User: On endoribonuclease YbeY from a Rhodospirillaceae bacterium, one strand aspartate stands out as a place for a binder to grip. How does a nanobody meet it? These are the sequences, with residues numbered by simple count along each chain.
Target: MADSIIIDISVDETLAEDVPDELLESVASLARCAWSWINKSEETAEISLLLTGDAHMRELNKIYRDQDRPTNVLSFVSEEVEAPKADNAPILLGDIVLAYGIIGEEAKRHGKTFADHICHMAVHGVLHLAGYDHETGAEAEKMRVLETEILAAAGIGDPYQNWIDGAA
Starting nanobody: EVQLVESGGGVVQPGGSLRLSCVASRIDLSLYRIAWYRQTPGNQRDWLATIFPNGITRYADSVKGRFTVSRDNAKNTVYLQMNSLRPEDTALYYCRDGFDKYWGQGTLVTVSS

Predicted starting complex, target first:
């Protein structure tokens, strides 16, 4: 198989009728592309990806990050990556959670299609599971460059072209 | 606060069966990746099985074919059905969600003649 990663996509029941299958396929494809771009291991990996509502995202952010506010994407690194391997199951990297409503509003505000923006958020989440961060200016720039390269490889335009570089 | 509580452990003879339950307070388990682990004294916790929100399941080779993880959304409960139990299955069994590193007290399974 060309890719050595499994993307398990789940959709919150409250959203299921609003989310077309083509969108889910694009999200999975971009997550696989992101992993392929950065991965140097031959081991099969697995990611759980949940598309959910803003209220549930706010609850997760409060419970697990101690921040009582919604956010567009959260990534949770799995402890299975750190545990001794006991068999041949795929290595679970962790979970990505995407907030459907917030991502939609962001797409409108920035003049992006919903599909392009949610795929960008999926790529962002994969990079976080892989250990990339944006706590410093240098880390943020490296992460933005990777995101832009990965999205471009999939035919998605530069998500940062409408932003002023060098903002603090 | 979120708490995961395991139950259903006990003493059983080799070849027997048990069903463990994992119940959560204040969260909808259907939206969470849930995994079962077990631990013997002095050893690290061993992963056994995972159920994903989309219903996909994964099993460790040591339990594949004998253990089945499932979910009952109406009862907000995840189960581990354990069949053909062996003395080496004796352990403290834990469930865990994929977002929190919290471990409960677990439920003890003893398989002995």
């Amino acid at each position: 198989m060309a890719d050595s990663i499994i993307i398990d996509i789940s959709v919150d029941e409250t959203l299921a009728e609003d989310v077309p299958d083509e969108l889910l396929e694009s999200v999975a494809s971009l997550a696989r592309c992101a992993w392929s771009w950065i991965n140097k291991s031959e081991e099969t990996a697995e990611i759980s990806l949940l598309l959910t509502g803003d209220a549930h995202m706010r609850e997760l952010n409060k419970i697990y990050r101690d921040q009582d506010r919604p956010t567009n994407v959260l990534s949770f690194v799995s402890e299975e990556v750190e545990a001794p391997k006991a068999d041949n199951a795929p290595i679970l990297l962790g979970d990505i959670v995407l907030a459907y409503g917030i991502i939609g509003e962001e797409a409108k505000r920035h003049g992006k299609t919903f599909a392009d923006h949610i795929c960008h958020m999926a790529v962002h989440g994969v990079l976080h599971l892989a250990g990339y961060d944006h706590e410093t200016g240098a880390e943020a720039e490296k992460m933005r460059v990777l995101e832009t390269e990965i999205l471009a490889a999939a035919g998605i335009g530069d998500p940062y072209q409408n932003w002023i570089d060098g903002a603090a | 606060e979120v708490q995961l509580v395991e139950s259903g452990g006990g003493v059983v003879q080799p070849g027997g069966s048990l069903r463990l339950s994992c119940v959560a307070s204040r969260i909808d388990l259907s939206l969470y990746r849930i995994a079962w682990y077990r631990q013997t004294p002095g050893n690290q916790r061993d992963w056994l099985a995972t159920i994903f929100p989309n219903g996909i399941t994964r099993y460790a080779d040591s339990v594949k074919g004998r253990f089945t993880v499932s979910r009952d959304n109406a009862k907000n409960t995840v189960y581990l059905q354990m069949n053909s139990l062996r003395p080496e299955d004796t352990a403290l069994y834990y469930c865990r969600d994929g977002f929190d590193k919290y471990w409960g007290q677990g439920t003890l399974v003893t398989v002995s003649s």

Advisor: That aspartate is target D95, and the nanobody answers it with R33 in CDR1, which forms a salt bridge. Beside it, F99 in CDR3 packs on D95 and on target L60, Y64, F76 and V97. CDR2 covers a second area, where F52 lies against target D8, E46, S48 and L92, and R58 pairs with E46. So the site mixes greasy surface with acids. Everything here, poses and binding changes alike, is judged by a structure prediction model rating the interface; none of it is a laboratory measurement.

User: Start with CDR2. What does N54S do?

Advisor: Predicted affinity stays about level, so the starting design remains the incumbent. The N54 side chain hydrogen-bonds to the backbone of target I9, while its own backbone bonds to S10. S54 keeps the backbone bond and turns its side chain to target D8 instead. Both residues are small and polar, which probably explains why one can stand in for the other.

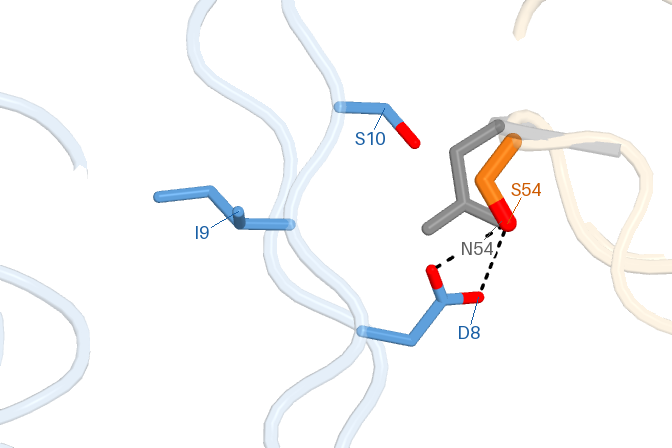
Close-up of N54S, with the old side chain in gray, the new one in orange and target residues D8, I9 and S10 in blue. In every panel, a dashed line is a polar contact in that particular model; some don't hold up in repeat predictions, and the text doesn't count them.

User: And F99D, in CDR3?

Advisor: Computed binding goes down by a large margin, and the incumbent stays. F99 lies on target L60, Y64, F76, D95 and V97. With D99 the model finds no pose it trusts, so there are no new contacts to read. A likely reason is that a small, charged side chain cannot replace an aromatic ring on this greasy surface, and it also brings a negative charge towards D95.

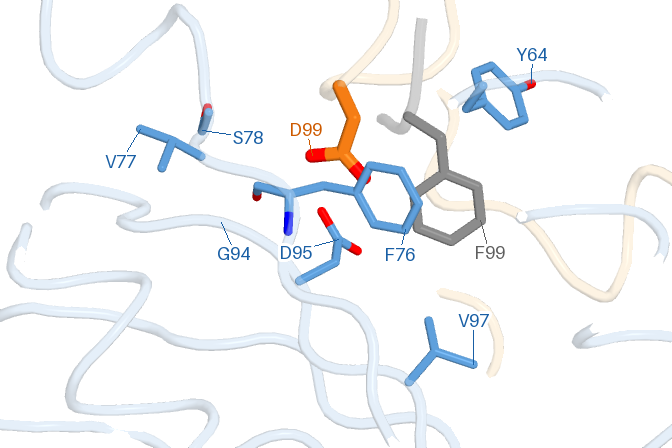
Close-up of F99D, the variant laid onto the earlier design's pose, with target residues including Y64, F76, D95 and V97.

User: R33 faces that same aspartate. What if the charge is kept but the side chain changes, as in R33K?

Advisor: Predicted binding is far weaker, and the substitution is dropped. R33 packs on target L92 and forms the salt bridge with D95; for K33 the model offers no reliable placement. Lysine is also positive, so charge alone does not seem to be enough. Arginine's larger, flatter charged group may be what lets it serve L92 and D95 together.

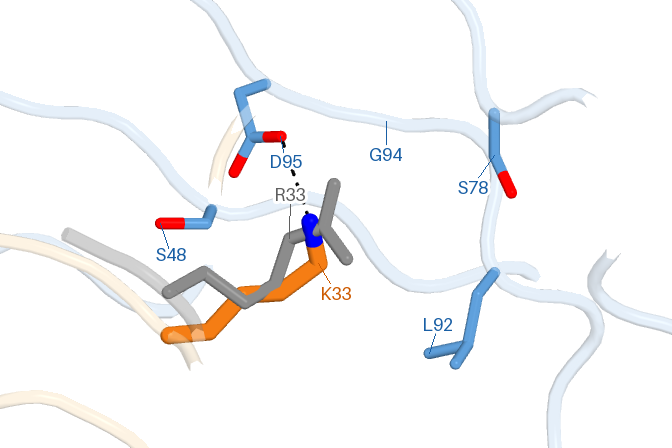
Close-up of R33K, with target residues S48, S78, L92, G94 and D95.

User: Back at position 54, how does N54R compare with the serine version?

Advisor: It fares much worse: predicted affinity decreases sharply, and the incumbent keeps N54. The bonds to target I9 and S10 can no longer be counted on, because the predicted pose is not dependable. Serine is small, like asparagine, whereas arginine is long and charged, so size is a reasonable suspect.

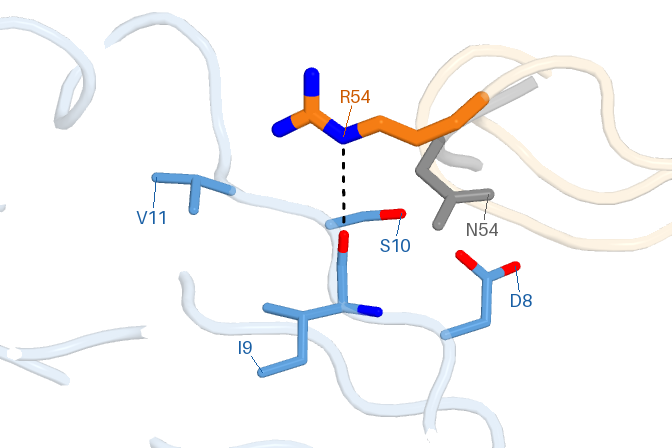
Close-up of N54R, with target residues D8, I9, S10 and V11.

User: Next to F99 sits a glycine. What does G98H do?

Advisor: Computed binding drops a long way, so G98 stays. The glycine makes only marginal contact with target F76 and D95, and H98 leaves the model without a settled pose. Glycine has no side chain, so the added bulk of histidine probably does not fit so close to the target.

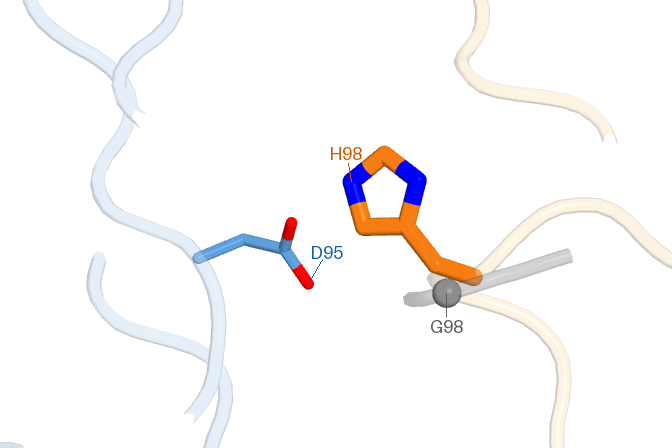
Close-up of G98H beside target residue D95.

User: On the other side of F99, what about D100E?

Advisor: Predicted affinity is essentially unchanged, and the incumbent stands. D100 just reaches target Y64. The longer E100 makes hydrogen bonds to S78 and to the backbone of E79, but its negative charge also sits close to the negative side chain of E79. The new bonds and that repulsion may offset each other. Elsewhere, framework W47 loses its packing on target E80.

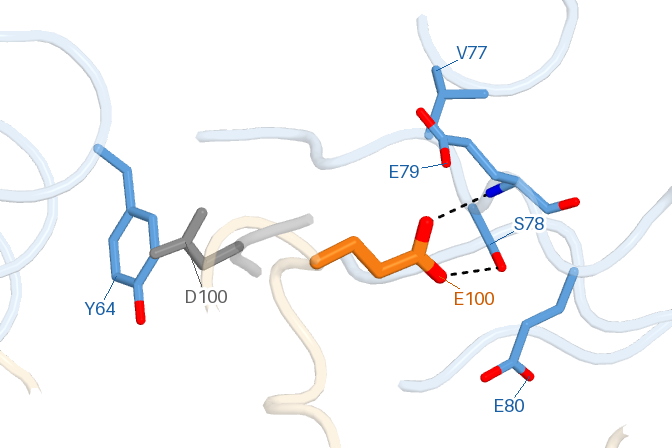
Close-up of D100E, with target residues Y64, V77, S78, E79 and E80.

User: F52 sits near two acids, D8 and E46. Does F52R make use of them?

Advisor: It does, yet predicted binding is much weaker, and the incumbent keeps F52. R52 forms salt bridges with both target acids, but the packing on S48 and L92 is gone. N54 also loses its side-chain bond to the backbone of I9. The inference is that the aromatic surface matters more here than extra charge pairs.

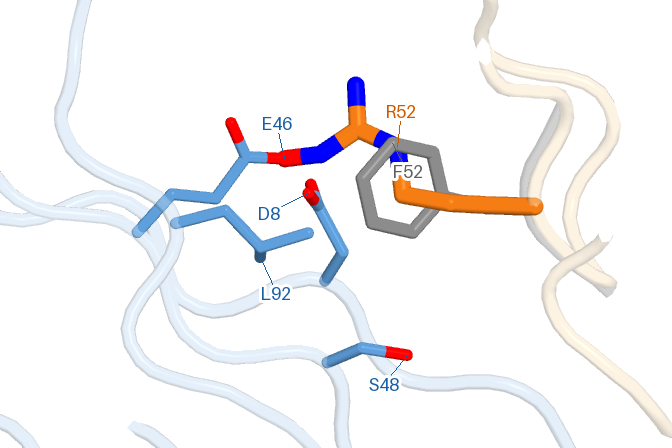
Close-up of F52R, with target residues D8, E46, S48 and L92.

User: Position 33 again, this time with a greasy residue: R33L?

Advisor: Computed binding falls steeply, and R33 remains. Leucine might suit target L92, but it has no charge to pair with D95, and the model reaches no confident arrangement. Taken with R33K, this suggests that neither a positive charge nor a greasy side chain is sufficient alone at this position.

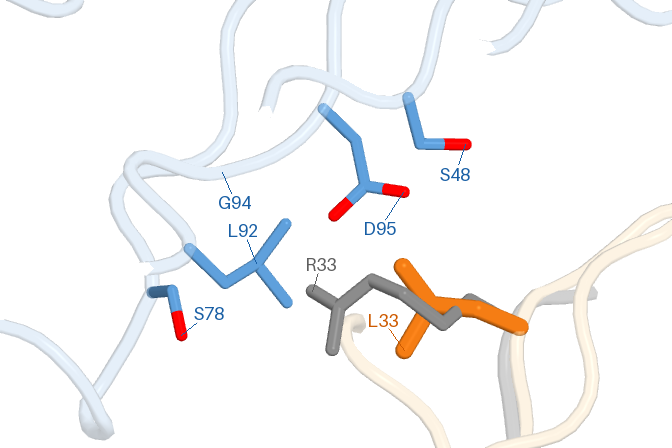
Close-up of R33L, the variant laid onto the earlier design's pose, with target residues S48, S78, L92, G94 and D95.

User: Its CDR1 neighbour is a tyrosine. What happens with Y32I?

Advisor: Predicted affinity increases, and this candidate becomes the incumbent. The direct contacts do not show why: Y32 packs on target L60 and Y64, while I32 only grazes them. The gain appears next door, where the binder's I27 now packs on target I63 and Y64 and R33 adds packing on D95. One possibility is that the smaller isoleucine makes room for I27.

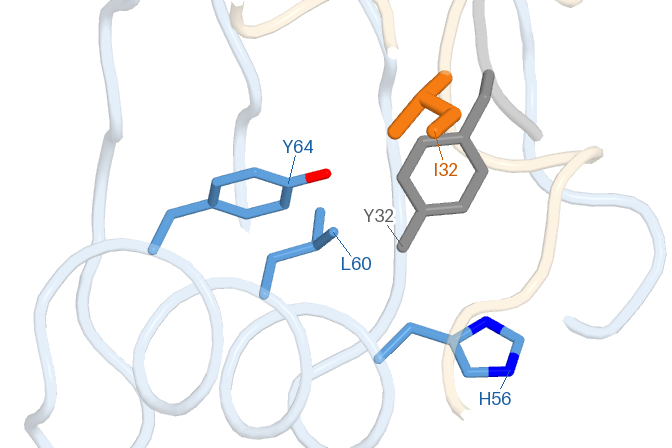
Close-up of Y32I, with target residues H56, L60 and Y64.

User: On that new incumbent, what does K101Q do in CDR3?

Advisor: Predicted binding is weaker, so K101 stays. The lysine side chain hydrogen-bonds to the backbone of target I63 and packs on Y64. Q101 gives up both and only brushes E79. I27 also loses I63, and D100 loses a bond to the backbone of E79. Glutamine is shorter and uncharged, which probably costs it the lysine's reach.

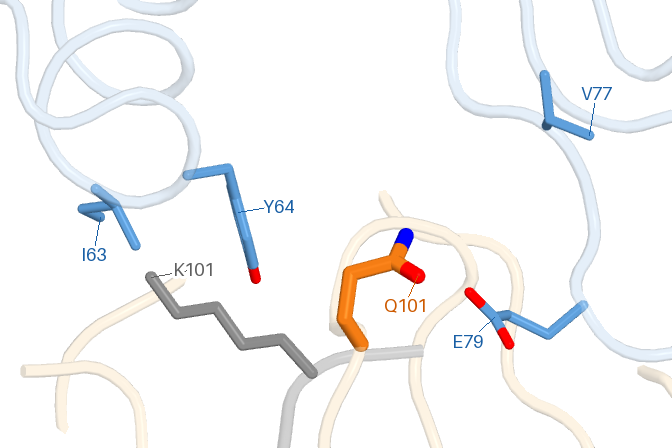
Close-up of K101Q, with target residues I63, Y64, V77 and E79.

User: Now two CDR2 substitutions together, I56K and T57A?

Advisor: Computed binding goes up, and both are carried forward. I56 hardly meets target D8, whereas K56 packs on it and forms a salt bridge. Position 57 has no steady target contact before or after. The new charge pair is a plausible source of the gain, but the two substitutions are only seen together, so the credit cannot be divided.

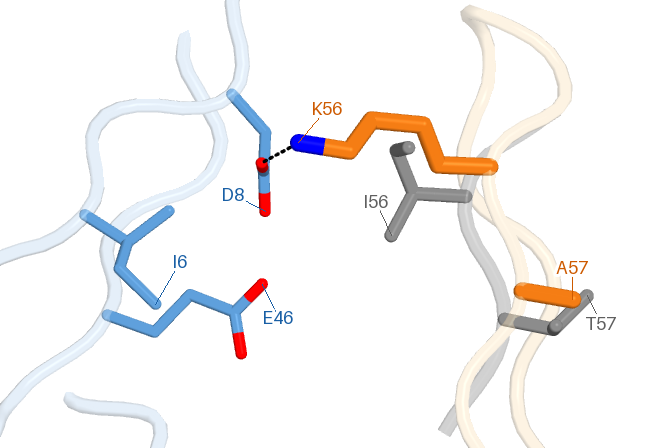
Close-up of I56K and T57A, with target residues I6, D8 and E46.

User: R58 is nearby. What about R58M?

Advisor: This one loses ground: predicted affinity decreases, and the incumbent keeps R58. The arginine holds a salt bridge with target E46, while M58 makes only faint contact there. Methionine is long enough to come near but carries no charge, so the missing charge pair is the likely cost.

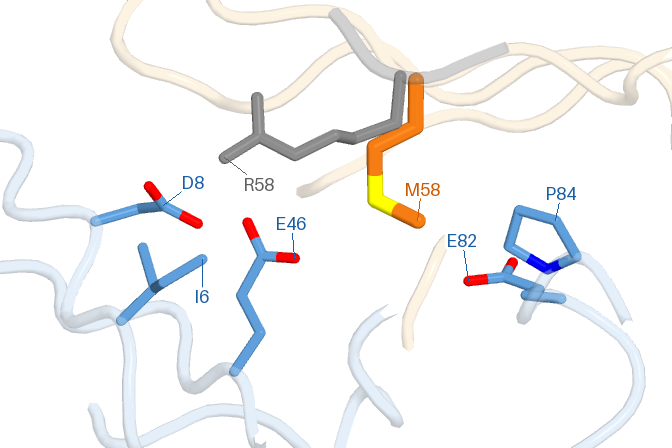
Close-up of R58M, with target residues I6, D8, E46, E82 and P84.

User: In CDR1, how does D28T fare?

Advisor: Predicted binding is stronger, and T28 joins the incumbent. D28 sits at the edge of target H56 and E59 without a firm contact. T28 hydrogen-bonds to E59 through both its side chain and its backbone. Swapping an acid for a neutral polar residue beside a glutamate also removes a likely repulsion. W47 gains packing on target A83 as well.

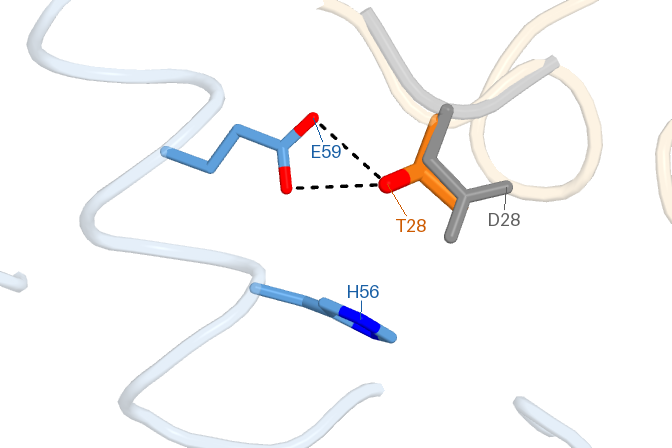
Close-up of D28T, with target residues H56 and E59.

User: Another CDR2 pair: F52H with P53L?

Advisor: Computed binding goes down heavily, and neither is kept. H52 loses the packing on target D8, E46 and S48 and is left with a glancing contact to L92. L53 does gain packing on L50. Around them, R33 no longer packs on D95, and N54 loses its bond to the backbone of I9. Losing the F52 surface is a reasonable explanation, though the pair does not show how much each substitution contributes.

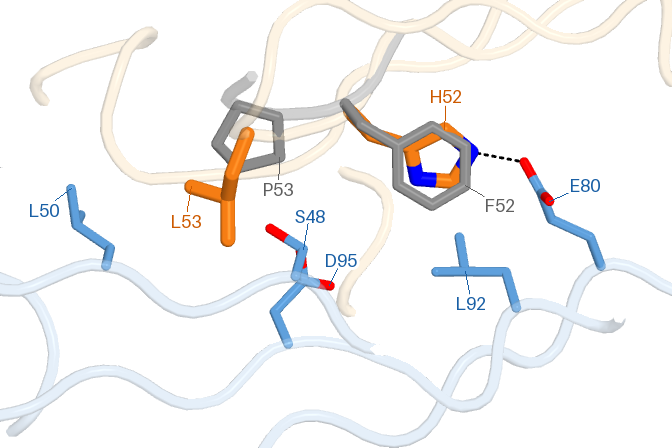
Close-up of F52H and P53L, the old binder laid onto the new pose, with target residues S48, L50, E80, L92 and D95.

User: Position 100 once more, now with no side chain: D100G?

Advisor: Predicted affinity barely moves, and D100 stays. In the incumbent, D100 bonds to the backbone of target E79 while its charge sits near that residue's own negative charge. G100 gives up the bond and the repulsion alike, which may be why the balance hardly shifts.

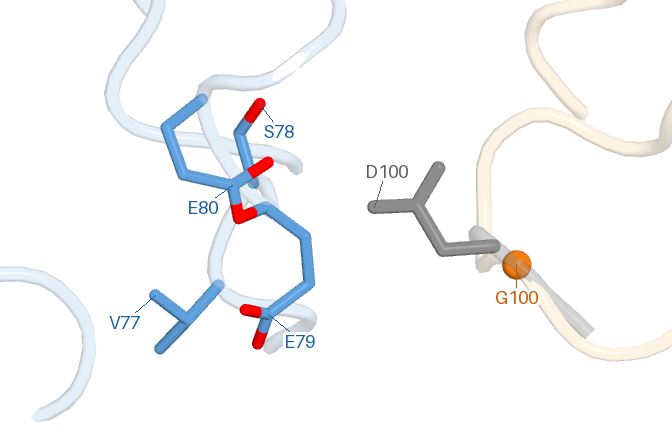
Close-up of D100G, with target residues V77, S78, E79 and E80.

User: And T50D, at the start of CDR2?

Advisor: No real change in computed binding, and T50 remains. T50 has no steady target contact; D50 places a negative charge near target E80. R58 moves its salt bridge from E46 to E80 and packs on L92, so one charge pair replaces another. That exchange may explain the level result.

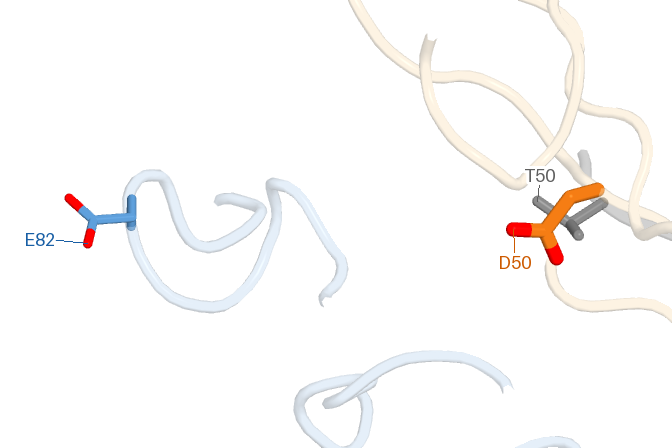
Close-up of T50D near target residue E82.

User: Last, R58A together with Y102V?

Advisor: Predicted binding is far weaker, and the incumbent holds. A58 loses the salt bridge with target E46, and V102 loses the packing that Y102 has on I63 and Y64. R33 and I27 lose contacts too. R58M already shows that position 58 matters, but Y102V is never seen alone, so its share is unknown.

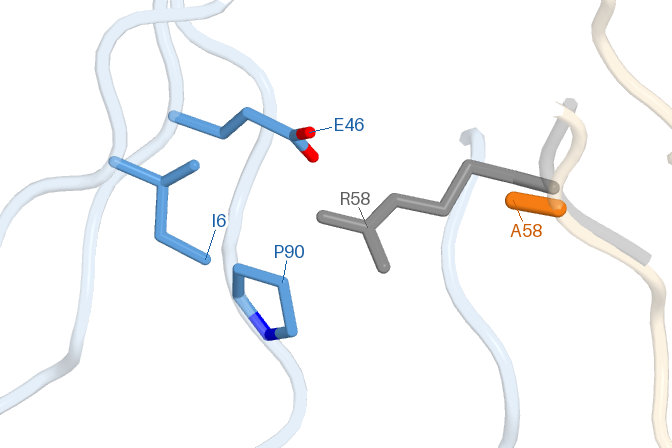
Close-up of R58A, with target residues I6, E46 and P90.

User: Which design is the overall best, then?

Advisor: The one carrying Y32I, I56K, T57A and D28T, whose predicted affinity is far above the starting design's.
Final nanobody: EVQLVESGGGVVQPGGSLRLSCVASRITLSLIRIAWYRQTPGNQRDWLATIFPNGKARYADSVKGRFTVSRDNAKNTVYLQMNSLRPEDTALYYCRDGFDKYWGQGTLVTVSS

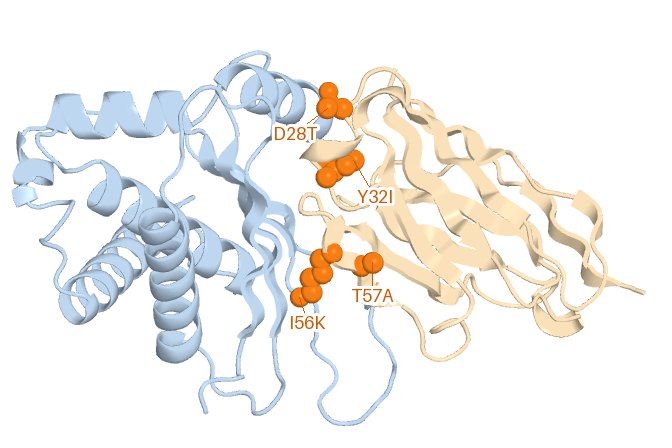
The whole final complex, target in pale blue and binder in pale orange, with side chains that differ from the start as orange spheres.

User: So what does this target want from a binder?

Advisor: The predictions favor aromatic surface at the centre and positive charge aimed at the target's acids. F99 covers Y64, F76 and D95, and an acid there is heavily penalized. F52 covers D8, E46 and S48; arginine fails in its place despite two salt bridges, and histidine fails alongside P53L.

Positive side chains have specific posts. R33 serves D95 and L92, and neither lysine nor leucine replaces it. R58 pairs with E46, and K101 reaches the I63 backbone and Y64. K56 pairs with D8 and E46, though its benefit is seen only together with T57A.

Small residues matter too. Position 54 accepts asparagine or serine but not arginine, and G98 does not tolerate histidine. T28 suits E59 better than an acid does, and I32 is favored over tyrosine, for reasons the contacts only partly show. Y102 packs on I63 and Y64, but its own weight is untested.

Positions 50 and 100 look forgiving in the substitutions tried. What to avoid is bulk at 54 or 98, an acid at 99, and giving up the F52 ring for extra charge.